Nanobody replacements against a DUF86 domain-containing protein from Campylobacterales

A leucine in a short loop between helices is the most distinctive residue of this site, a hydrophobic side chain with serine, threonine, aspartate and lysine close by. It belongs to a DUF86 domain-containing protein from Campylobacterales, of which the sequence below may be just one domain. The binder is a nanobody. All structures and binding outcomes here are computational estimates, and none has been measured.

Target sequence: MSNSLLCDKLQDILEAIEIVQNRTVSILTPDKFTDSDDGLVLFDSILMRLQTIGETLKSIEKSDSVFFAKFADSDIEGAIKLRDIISHHYADINPAIVFDICKNHLDQLKSKIQTMLNEACR

Starting nanobody: QVQLVESGGGLVQAGGSLRLSCAASGSISRITDMGWYRQAPGKERELVAAISLGNDYTYYADSVKGRFTISRDNAKNTVYLQMNSLKPEDTAVYYCAADGKGSPYLYWGQGTQVTVSS

Modelled complex:
Amino acid sequence: MSNSLLCDKLQDILEAIEIVQNRTVSILTPDKFTDSDDGLVLFDSILMRLQTIGETLKSIEKSDSVFFAKFADSDIEGAIKLRDIISHHYADINPAIVFDICKNHLDQLKSKIQTMLNEACR
Amino acid sequence: QVQLVESGGGLVQAGGSLRLSCAASGSISRITDMGWYRQAPGKERELVAAISLGNDYTYYADSVKGRFTISRDNAKNTVYLQMNSLKPEDTAVYYCAADGKGSPYLYWGQGTQVTVSS
């Protein structure tokens, strides 16, 4: 059995993280998400990518549970929980929490995904 | 059209303190937020602290919380970064940045070196 599907899912997660980071690199405060129509569009796009990251991680947990268990930690579990919150409580999401995730947590998650990629894509 | 000038960098021993200043000039009426990024050798630039000029919001990276304090003096169009309990891992070039409403780009200062020796 090839690991190609697992590798593809991990690459998709990495790409989504990089898109979020690129789109938020110039944001200094969470007010930017809500102070204009362009900011709201940006905020919605960030939420969609964060939701996709969590969905893809959940898919890996289901399809590759032994592999997933080797790497599961608070960063990965947090990403999956955020996906659940976005899916069910979209209107109640605090922009400051999303901002903190983008600025304080995505680098750690990205590093974890790259480690998983190195194992799965060999 | 916005100019940002940093000052206050230098060499300090671990456990020491520095205060960085960033003075803004030019077309500053639309600036809504200011902050400090840092870039260590071989690493990507990271947001260290930011302050809203219109409300009381502040942001701190987890790595500096409790040690660094951002503040502003709106009369002087200046923000400050008080850096206490400095560690060798705080060694970086520190850049002042400013954001304006509707702008897709940050304004950047030239950077100031902070070196923390063990």
């Amino acid at each position: 059995m090839s690991n190609s599907l697992l590798c593809d899912k991990l690459q998709d997660i990495l790409e989504a993280i990089e898109i979020v980071q690129n789109r938020t690199v110039s944001i200094l405060t969470p007010d930017k998400f809500t102070d204009s129509d362009d900011g709201l569009v940006l905020f919605d796009s960030i939420l969609m990518r964060l939701q996709t990251i969590g969905e893809t991680l959940k898919s890996i947990e289901k399809s590759d549970s032994v592999f997933f268990a080797k790497f599961a930690d608070s960063d990965i579990e947090g990403a999956i929980k955020l996906r659940d919150i976005i899916s069910h409580h979209y209107a109640d999401i605090n922009p400051a929490i999303v901002f903190d995730i983008c600025k304080n947590h995505l680098d750690q998650l990205k590093s974890k995904i790259q480690t998983m990629l190195n194992e799965a894509c060999r | 059209q916005v100019q940002l000038v940093e000052s206050g960098g230098g060499l300090v021993q671990a456990g020491g303190s520095l205060r960085l200043s960033c003075a803004a000039s030019g077309s500053i009426s639309r600036i809504t937020d200011m902050g400090w990024y840092r870039q260590a050798p071989g690493k990507e630039r990271e947001l260290v602290a930011a302050i809203s000029l219109g409300n009381d919001y502040t942001y701190y990276a987890d790595s500096v919380k409790g040690r660094f304090t951002i503040s502003r003096d709106n009369a002087k169009n200046t923000v400050y970064l008080q850096m206490n309990s400095l560690k060798p891992e705080d060694t970086a070039v520190y850049y002042c940045a400013a954001d304006g409403k509707g702008s897709p780009y940050l304004y950047w200062g030239q950077g100031t070196q902070v070196t923390v020796s063990s």

Residues are numbered sequentially along each chain, without an antibody numbering scheme. In the starting model, the leucine, target L28, is surrounded by binder D33 from CDR1, A50 from CDR2, D99 and L106 from CDR3, and the framework residues Y37 and L47. To one side, CDR3 meets target K32. To the other, binder Y59 lies against a helical patch formed by target F99, K103 and N104. A script chooses the replacements, which are all in the binder, and each mutant is built on the running best and compared with it.

The first mutant changes A to Y at position 98, in CDR3, and the modelled interface deteriorates. The alanine only grazes target L28, and with tyrosine the nanobody can no longer be placed reliably on the target. A large aromatic ring may simply not fit beside the leucine. The starting design remains the running best.

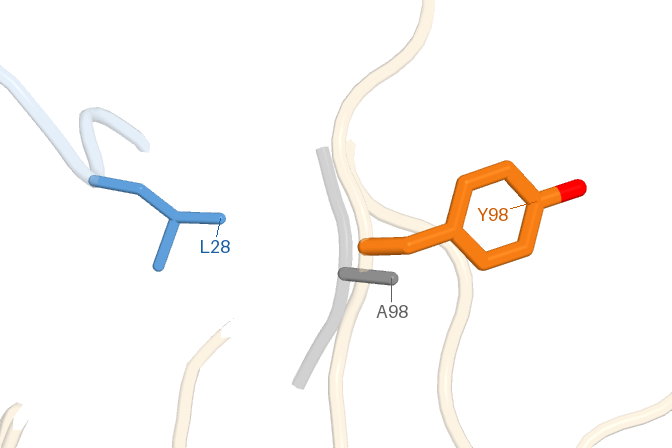
A to Y at binder position 98 beside target L28, with the old side chain in gray, the new one in orange and the target in blue. In every panel, a dashed line is a polar contact in that particular model; the text counts only contacts that most of the models share.

Two CDR2 replacements, A to Y at position 50 and Y to V at position 57, make the modelled interface deteriorate sharply. Binder A50 sits against target L28, while binder Y57 covers target T29 and P30. The mutant has no dependable binding arrangement and is dropped. Crowding at the leucine and loss of the ring over the proline are both plausible causes, and this pair cannot separate them.

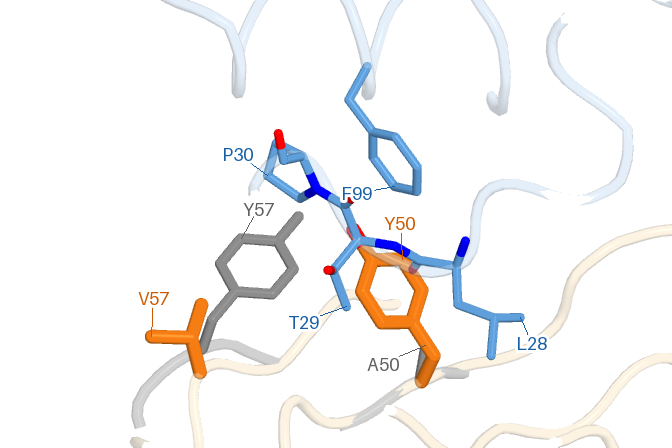
A to Y at position 50 and Y to V at position 57, laid onto the earlier design's pose, with target L28, T29, P30 and F99.

With S to W at position 103 and L to F at position 106, both in CDR3, the modelled interface again deteriorates greatly. The original serine brushes target K32, and the original leucine rests on target S26 and L28. Once both are aromatic, the prediction cannot settle on a placement. The added bulk may keep CDR3 from lying close to the target, though either residue could be responsible. Neither is kept.

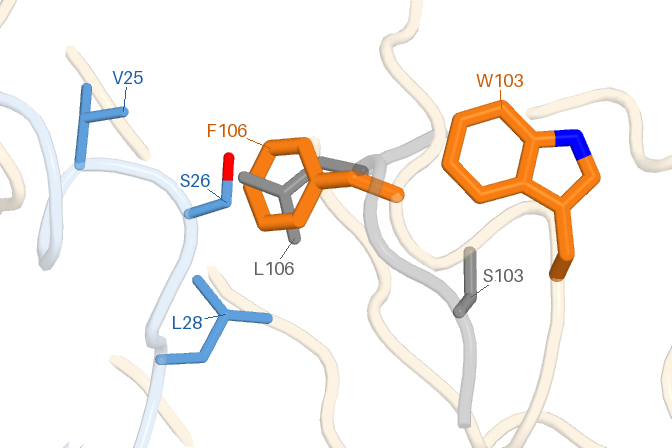
S to W at position 103 and L to F at position 106, laid onto the earlier design's pose, near target V25, S26 and L28.

The next mutant combines D to I at position 33, in CDR1, with G to D at position 100, in CDR3. Its modelled interface deteriorates severely. Binder D33 touches target L28 and T29 and hydrogen-bonds to the threonine, a bond that an isoleucine side chain cannot make. Binder G100 bonds to target K32 through its backbone, possibly in a conformation that needs glycine's flexibility. Either loss could explain why no trustworthy complex emerges, and both original residues stay.

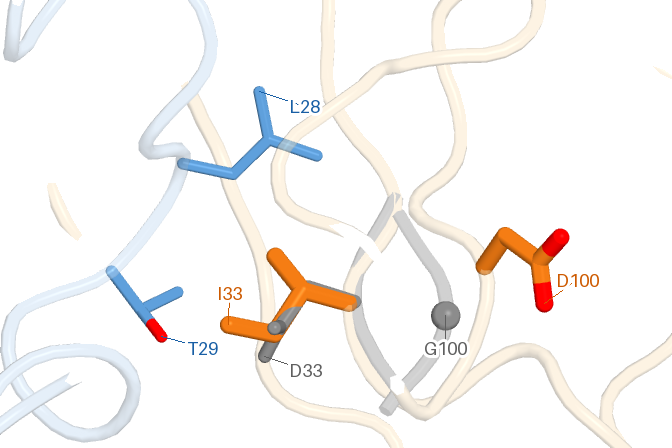
D to I at position 33 and G to D at position 100, laid onto the earlier design's pose, with target L28 and T29.

Changing D to G at position 56, in CDR2, causes the modelled interface to deteriorate. Neither residue makes a lasting contact with the target, so the contacts do not explain the result. Glycine might loosen the loop that holds the neighbouring binder Y57, but that is conjecture. The aspartate is retained.

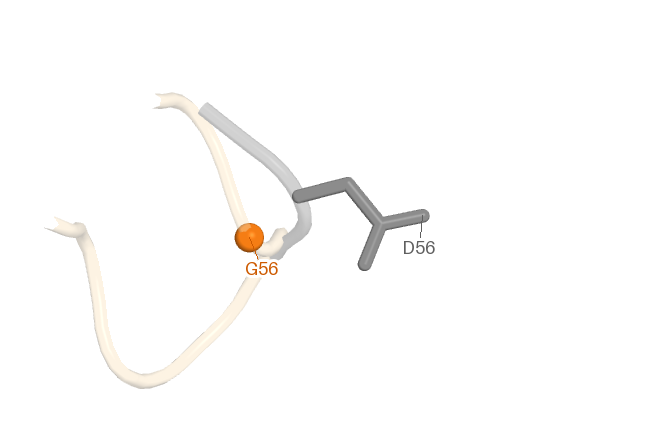
D to G at binder position 56, with no target residue close enough to be drawn.

After D to S at position 99, in CDR3, the modelled interface is essentially unchanged. The aspartate lies against target L28 and K32 and forms a salt bridge with the lysine, whereas serine merely skims both. The bridge therefore seems to add little, perhaps because a charge pair near solvent gains about as much as it pays for shedding water. With no advantage, the serine is not adopted.

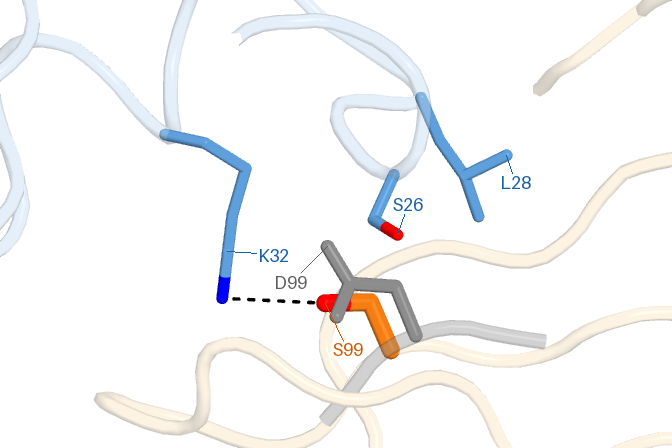
D to S at position 99, with target S26, L28 and K32.

A single replacement in CDR2, A to Q at position 50, makes the modelled interface deteriorate drastically. Alanine's methyl group meets target L28 directly, and with glutamine there the complex has no reliable geometry. Together with the earlier mutant carrying tyrosine here, this suggests a tight pocket in which a longer side chain takes the space the leucine needs. The alanine stays.

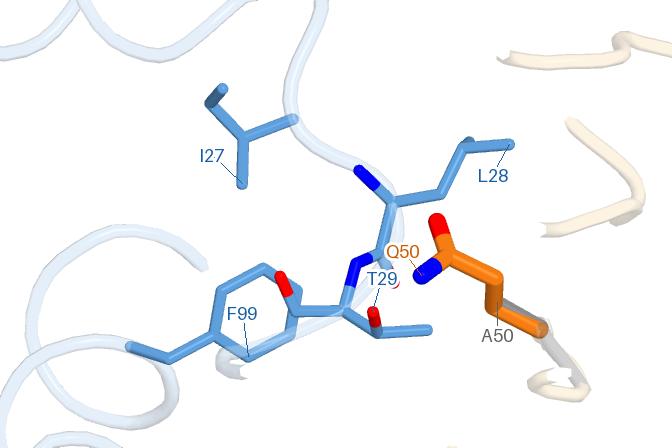
A to Q at position 50, laid onto the earlier design's pose, with target I27, L28, T29 and F99.

When Y to V at position 57 is paired with Y to H at position 59, both in CDR2, the modelled interface deteriorates by a wide margin. Binder Y57 covers target T29 and P30, and binder Y59 spans target F99, K103 and N104, with a hydrogen bond to the asparagine. Both replacements shrink these broad contact surfaces, which may be why the mutant's position on the target becomes uncertain. The blame cannot be divided, and the pair is discarded.

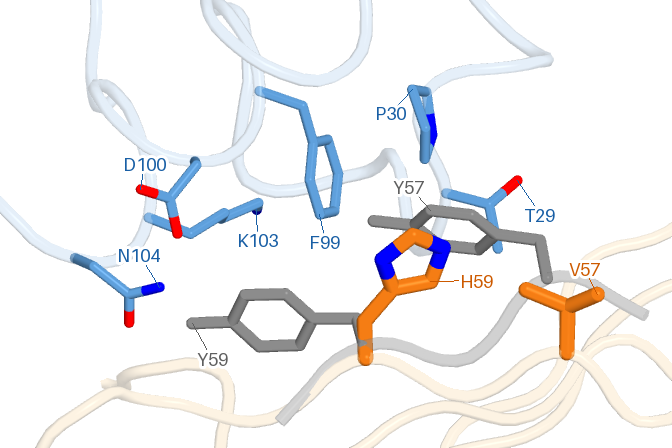
Y to V at position 57 and Y to H at position 59, with target T29, P30, F99, D100, K103 and N104.

Y to N at position 57, in CDR2, comes with L to S at position 106, in CDR3, and the modelled interface deteriorates heavily. Small polar residues replace the tyrosine over target T29 and P30 and the leucine over target S26 and L28. No convincing docked arrangement results, plausibly because nonpolar cover is stripped from both sides of the target loop at once. The starting design is still the running best.

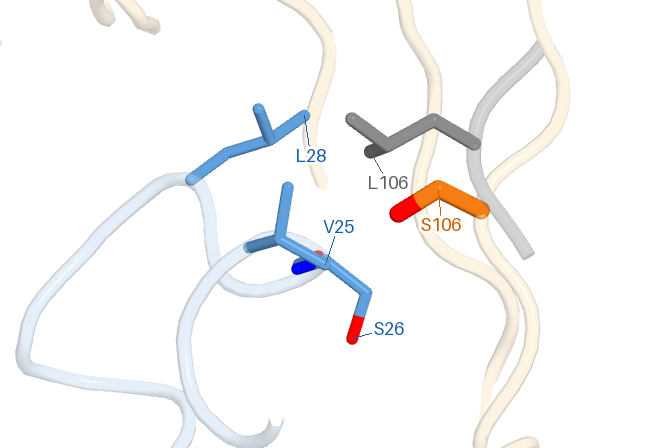
L to S at position 106, with target V25, S26 and L28.

With Y to W at position 59, in CDR2, the modelled interface improves. Tryptophan keeps the contacts with target F99, K103 and N104, but hydrogen-bonds to target D100 where tyrosine bonded to N104. The backbone of binder Y60 now picks up a bond to that asparagine. The indole probably suits this patch because it offers a wide face to the phenylalanine and the lysine's hydrocarbon stem, along with an NH donor for the aspartate. This mutant becomes the running best.

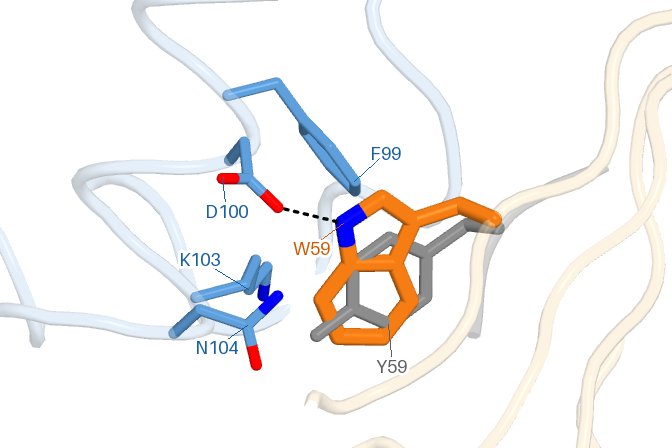
Y to W at position 59, with target F99, D100, K103 and N104.

Replacing N with S at position 55, in CDR2, leaves the modelled interface about where it was. The asparagine hydrogen-bonds to target D31 in the starting model, but only grazes it in the running best. The shorter serine makes no consistent contact, so little appears to be at stake. The replacement is not carried forward from this mutant.

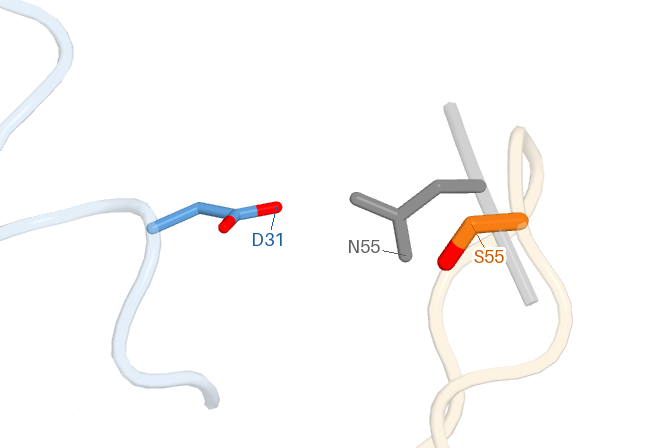
N to S at position 55, near target D31.

The next mutant carries M to V at position 34, in CDR1, and P to L at position 104, in CDR3. The modelled interface improves. Methionine and valine alike have only a glancing contact with target L28. The proline has no regular partner, but leucine reaches target D38 and G39, where the glycine leaves room for a side chain to lie against the helix. An unfavorable approach between binder D33 and target D31 also disappears. The new leucine contact is an attractive explanation, though neither replacement is tested alone. Both enter the running best.

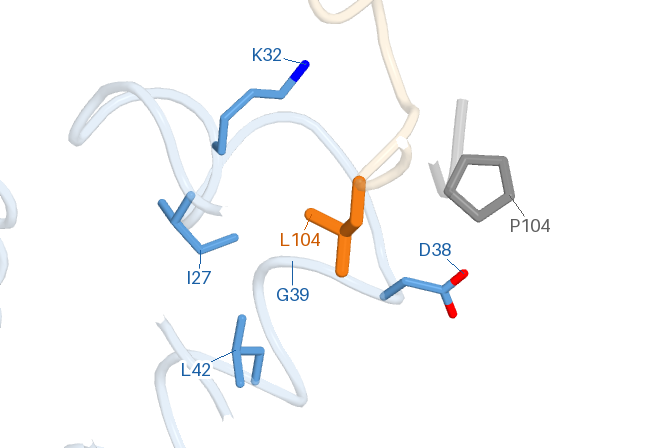
P to L at position 104, with the old binder laid onto the new pose, near target I27, K32, D38, G39 and L42.

On changing G to A at position 35, in CDR1, the modelled interface deteriorates. The added methyl turns a faint contact with target L28 into a closer one. However, binder L47 loses that same leucine, binder L104 loses target D38, and the backbone of binder S103 loses its bond to target K32. The methyl seems to displace existing contacts as it makes its own, and the glycine is kept.

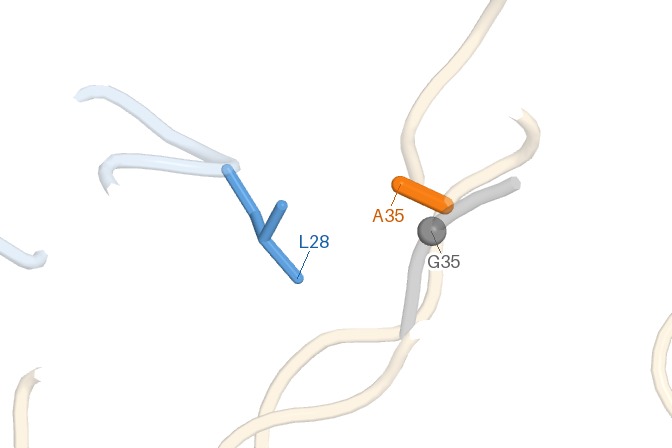
G to A at position 35, beside target L28.

T to I at position 32, in CDR1, together with L to T at position 106, in CDR3, makes the modelled interface deteriorate. Isoleucine leans on target K32 and D35, where threonine hardly reached the lysine. At position 106, contact with target S26 and L28 gives way to a hydrogen bond to the S26 backbone. New bonds link binder S52 to target D31 and the binder G102 backbone to target D35, while binder D99 loses its salt bridge and binder L104 leaves target G39. The lost nonpolar contact may outweigh the added bonds, but the cause is not isolated. The mutant is set aside.

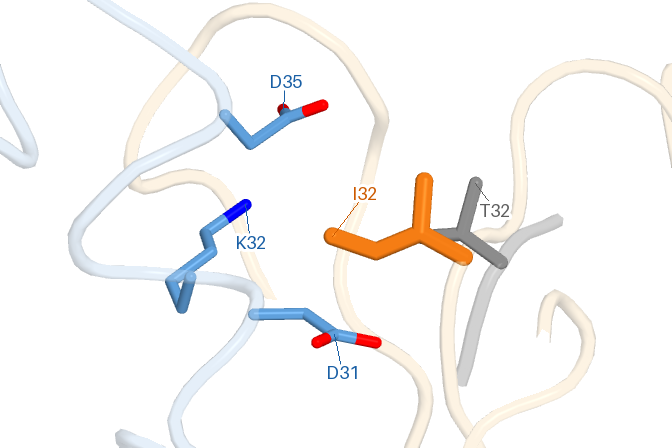
T to I at position 32, with target D31, K32 and D35.

With T to A at position 32, in CDR1, and N to S at position 55, in CDR2, the modelled interface improves. Before and after, these positions only brush target K32 and D31, respectively. The differences lie elsewhere: binder S52 bonds to target D31 and the binder G102 backbone to target D35, this time with binder L106 still in place. Against that, binder D99 slips off target L28, and binder D33 again comes near the like-charged target D31. Smaller side chains may let the loops settle better. The serine's earlier neutral result hints that alanine matters more, but it came from a different background. Both replacements join the running best.

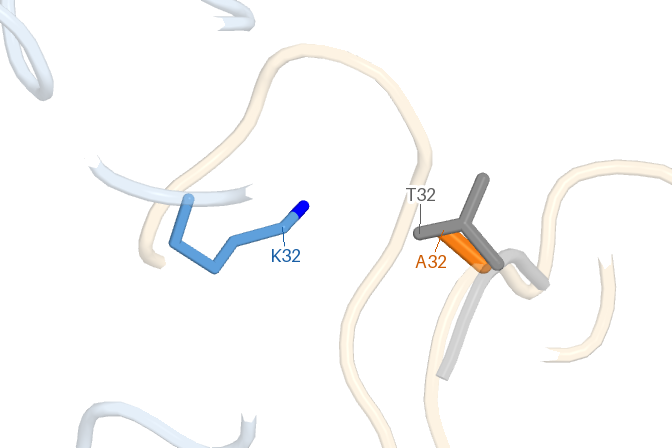
T to A at position 32, beside target K32.

Two CDR3 replacements, D to T at position 99 and L to P at position 106, produce no appreciable change in the modelled interface. Threonine gives up the contact and salt bridge with target K32 and rests on target L28 instead. Proline keeps target S26 but no longer reaches L28. One residue may be making up for the other at the leucine, and the salt bridge again looks dispensable. The running best stands.

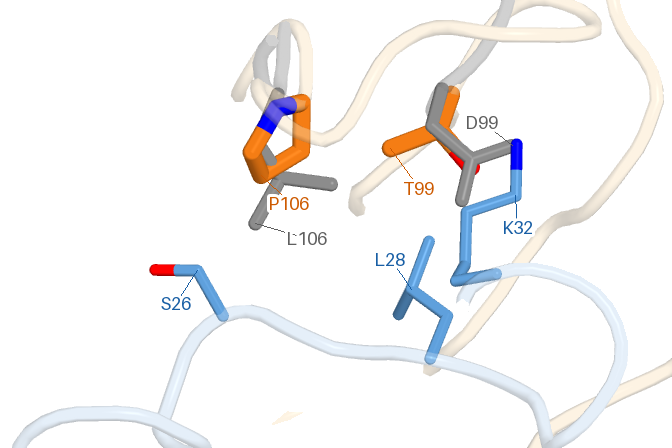
D to T at position 99 and L to P at position 106, with target S26, L28 and K32.

In CDR2, S to F at position 52 and Y to I at position 57 make the modelled interface deteriorate dramatically. Phenylalanine cannot make the serine's bond to target D31 and moves onto target T29 and P30, while isoleucine fails to hold the tyrosine's contact with P30. The nanobody shifts, and binder D33 loses its hydrogen bond to target T29 and a salt bridge to target K32. Relief from the nearby target D31 charge apparently does not compensate. The mutant is rejected, and like the others lacking Y57, it leaves that residue's own share uncertain.

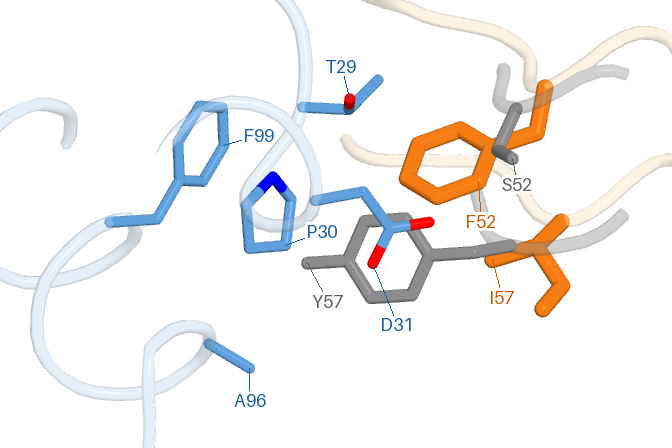
S to F at position 52 and Y to I at position 57, with target T29, P30, D31, A96 and F99.

G to A at position 35, in CDR1, is tried on the updated running best, and the modelled interface holds roughly level. As before, alanine presses closer to target L28, while binder L47 loses L28 and binder L104 loses target D38. This time binder W59 gains contact with target D100, binder D99 with target L28, and binder L104 with target I27. These gains may offset the losses, suggesting that the methyl's cost depends on its surroundings. It helps in neither background, so glycine stays.

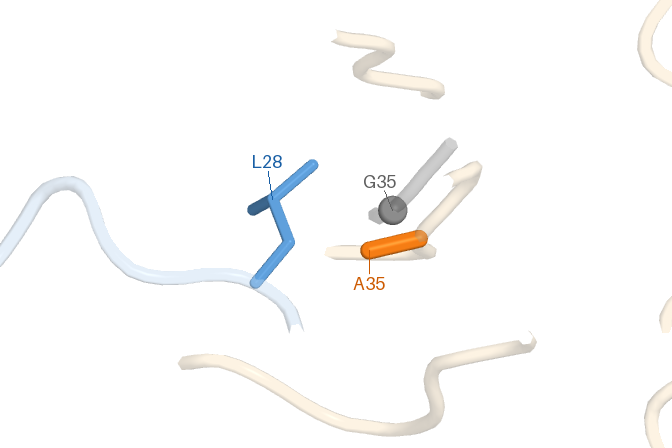
G to A at position 35, with target L28.

K to S at position 101, in CDR3, makes no real difference to the modelled interface. Both side chains just skim target K32 and D35. The lysine forms no salt bridge with that aspartate, which probably explains why its charge is not missed. The running best is unchanged.

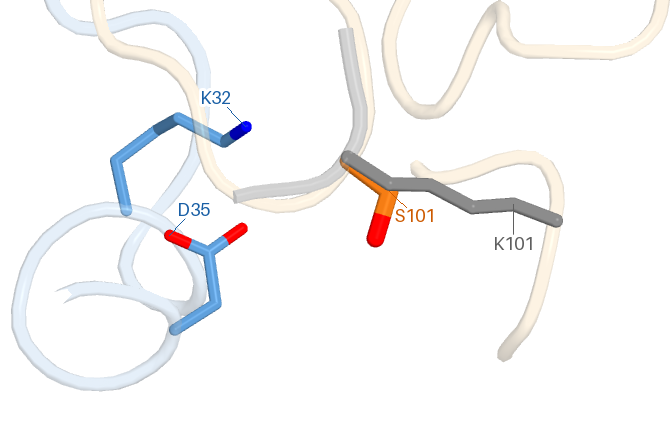
K to S at position 101, near target K32 and D35.

The best design overall carries five replacements: T to A at position 32, M to V at position 34, N to S at position 55, Y to W at position 59 and P to L at position 104. Its modelled interface improves greatly on the starting one and is predicted with confidence.

Final nanobody: QVQLVESGGGLVQAGGSLRLSCAASGSISRIADVGWYRQAPGKERELVAAISLGSDYTWYADSVKGRFTISRDNAKNTVYLQMNSLKPEDTAVYYCAADGKGSLYLYWGQGTQVTVSS

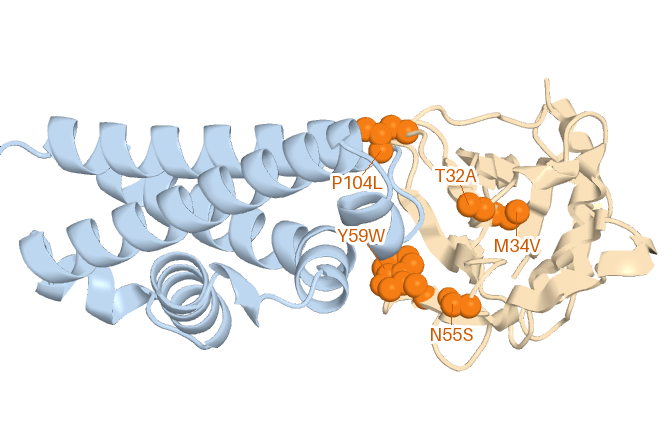
The whole final complex, with the target in pale blue, the binder in pale orange and the side chains that differ from the start as orange spheres.

For this target, the predictions favor a close, largely nonpolar enclosure of target L28, supplied by binder D33, Y37, L47, A50 and L106, with Y37 also bonding to the backbone of target V25. The residues at binder positions 35, 50 and 98 do best when small: glycine, alanine and alanine. Mutants with a polar residue at position 106 fare poorly, though always alongside another replacement.

Beside that pocket, the predictions favor aromatic residues in CDR2. Tryptophan at binder position 59, covering target F99, K103 and N104 and bonding to target D100, is the only gain traced to a single replacement. Tyrosine at position 57, over target P30, is worth keeping, since every paired mutant without it deteriorates sharply. On the opposite flank, the favored design has leucine at position 104 reaching target K32, D38 and G39, and small residues at positions 32 and 55, all introduced in pairs.

The polar contacts to preserve in the model run from binder D33 to target T29 and K32, from binder S52 to target D31, from the CDR3 backbone to target K32 and D35, and from binder Y60 and D62 to target N104. Charge at binder positions 99 and 101 appears optional. The predictions argue against crowding the target leucine, trading nonpolar cover for extra hydrogen bonds, and assuming that a residue without contacts, such as binder D56, can be replaced freely.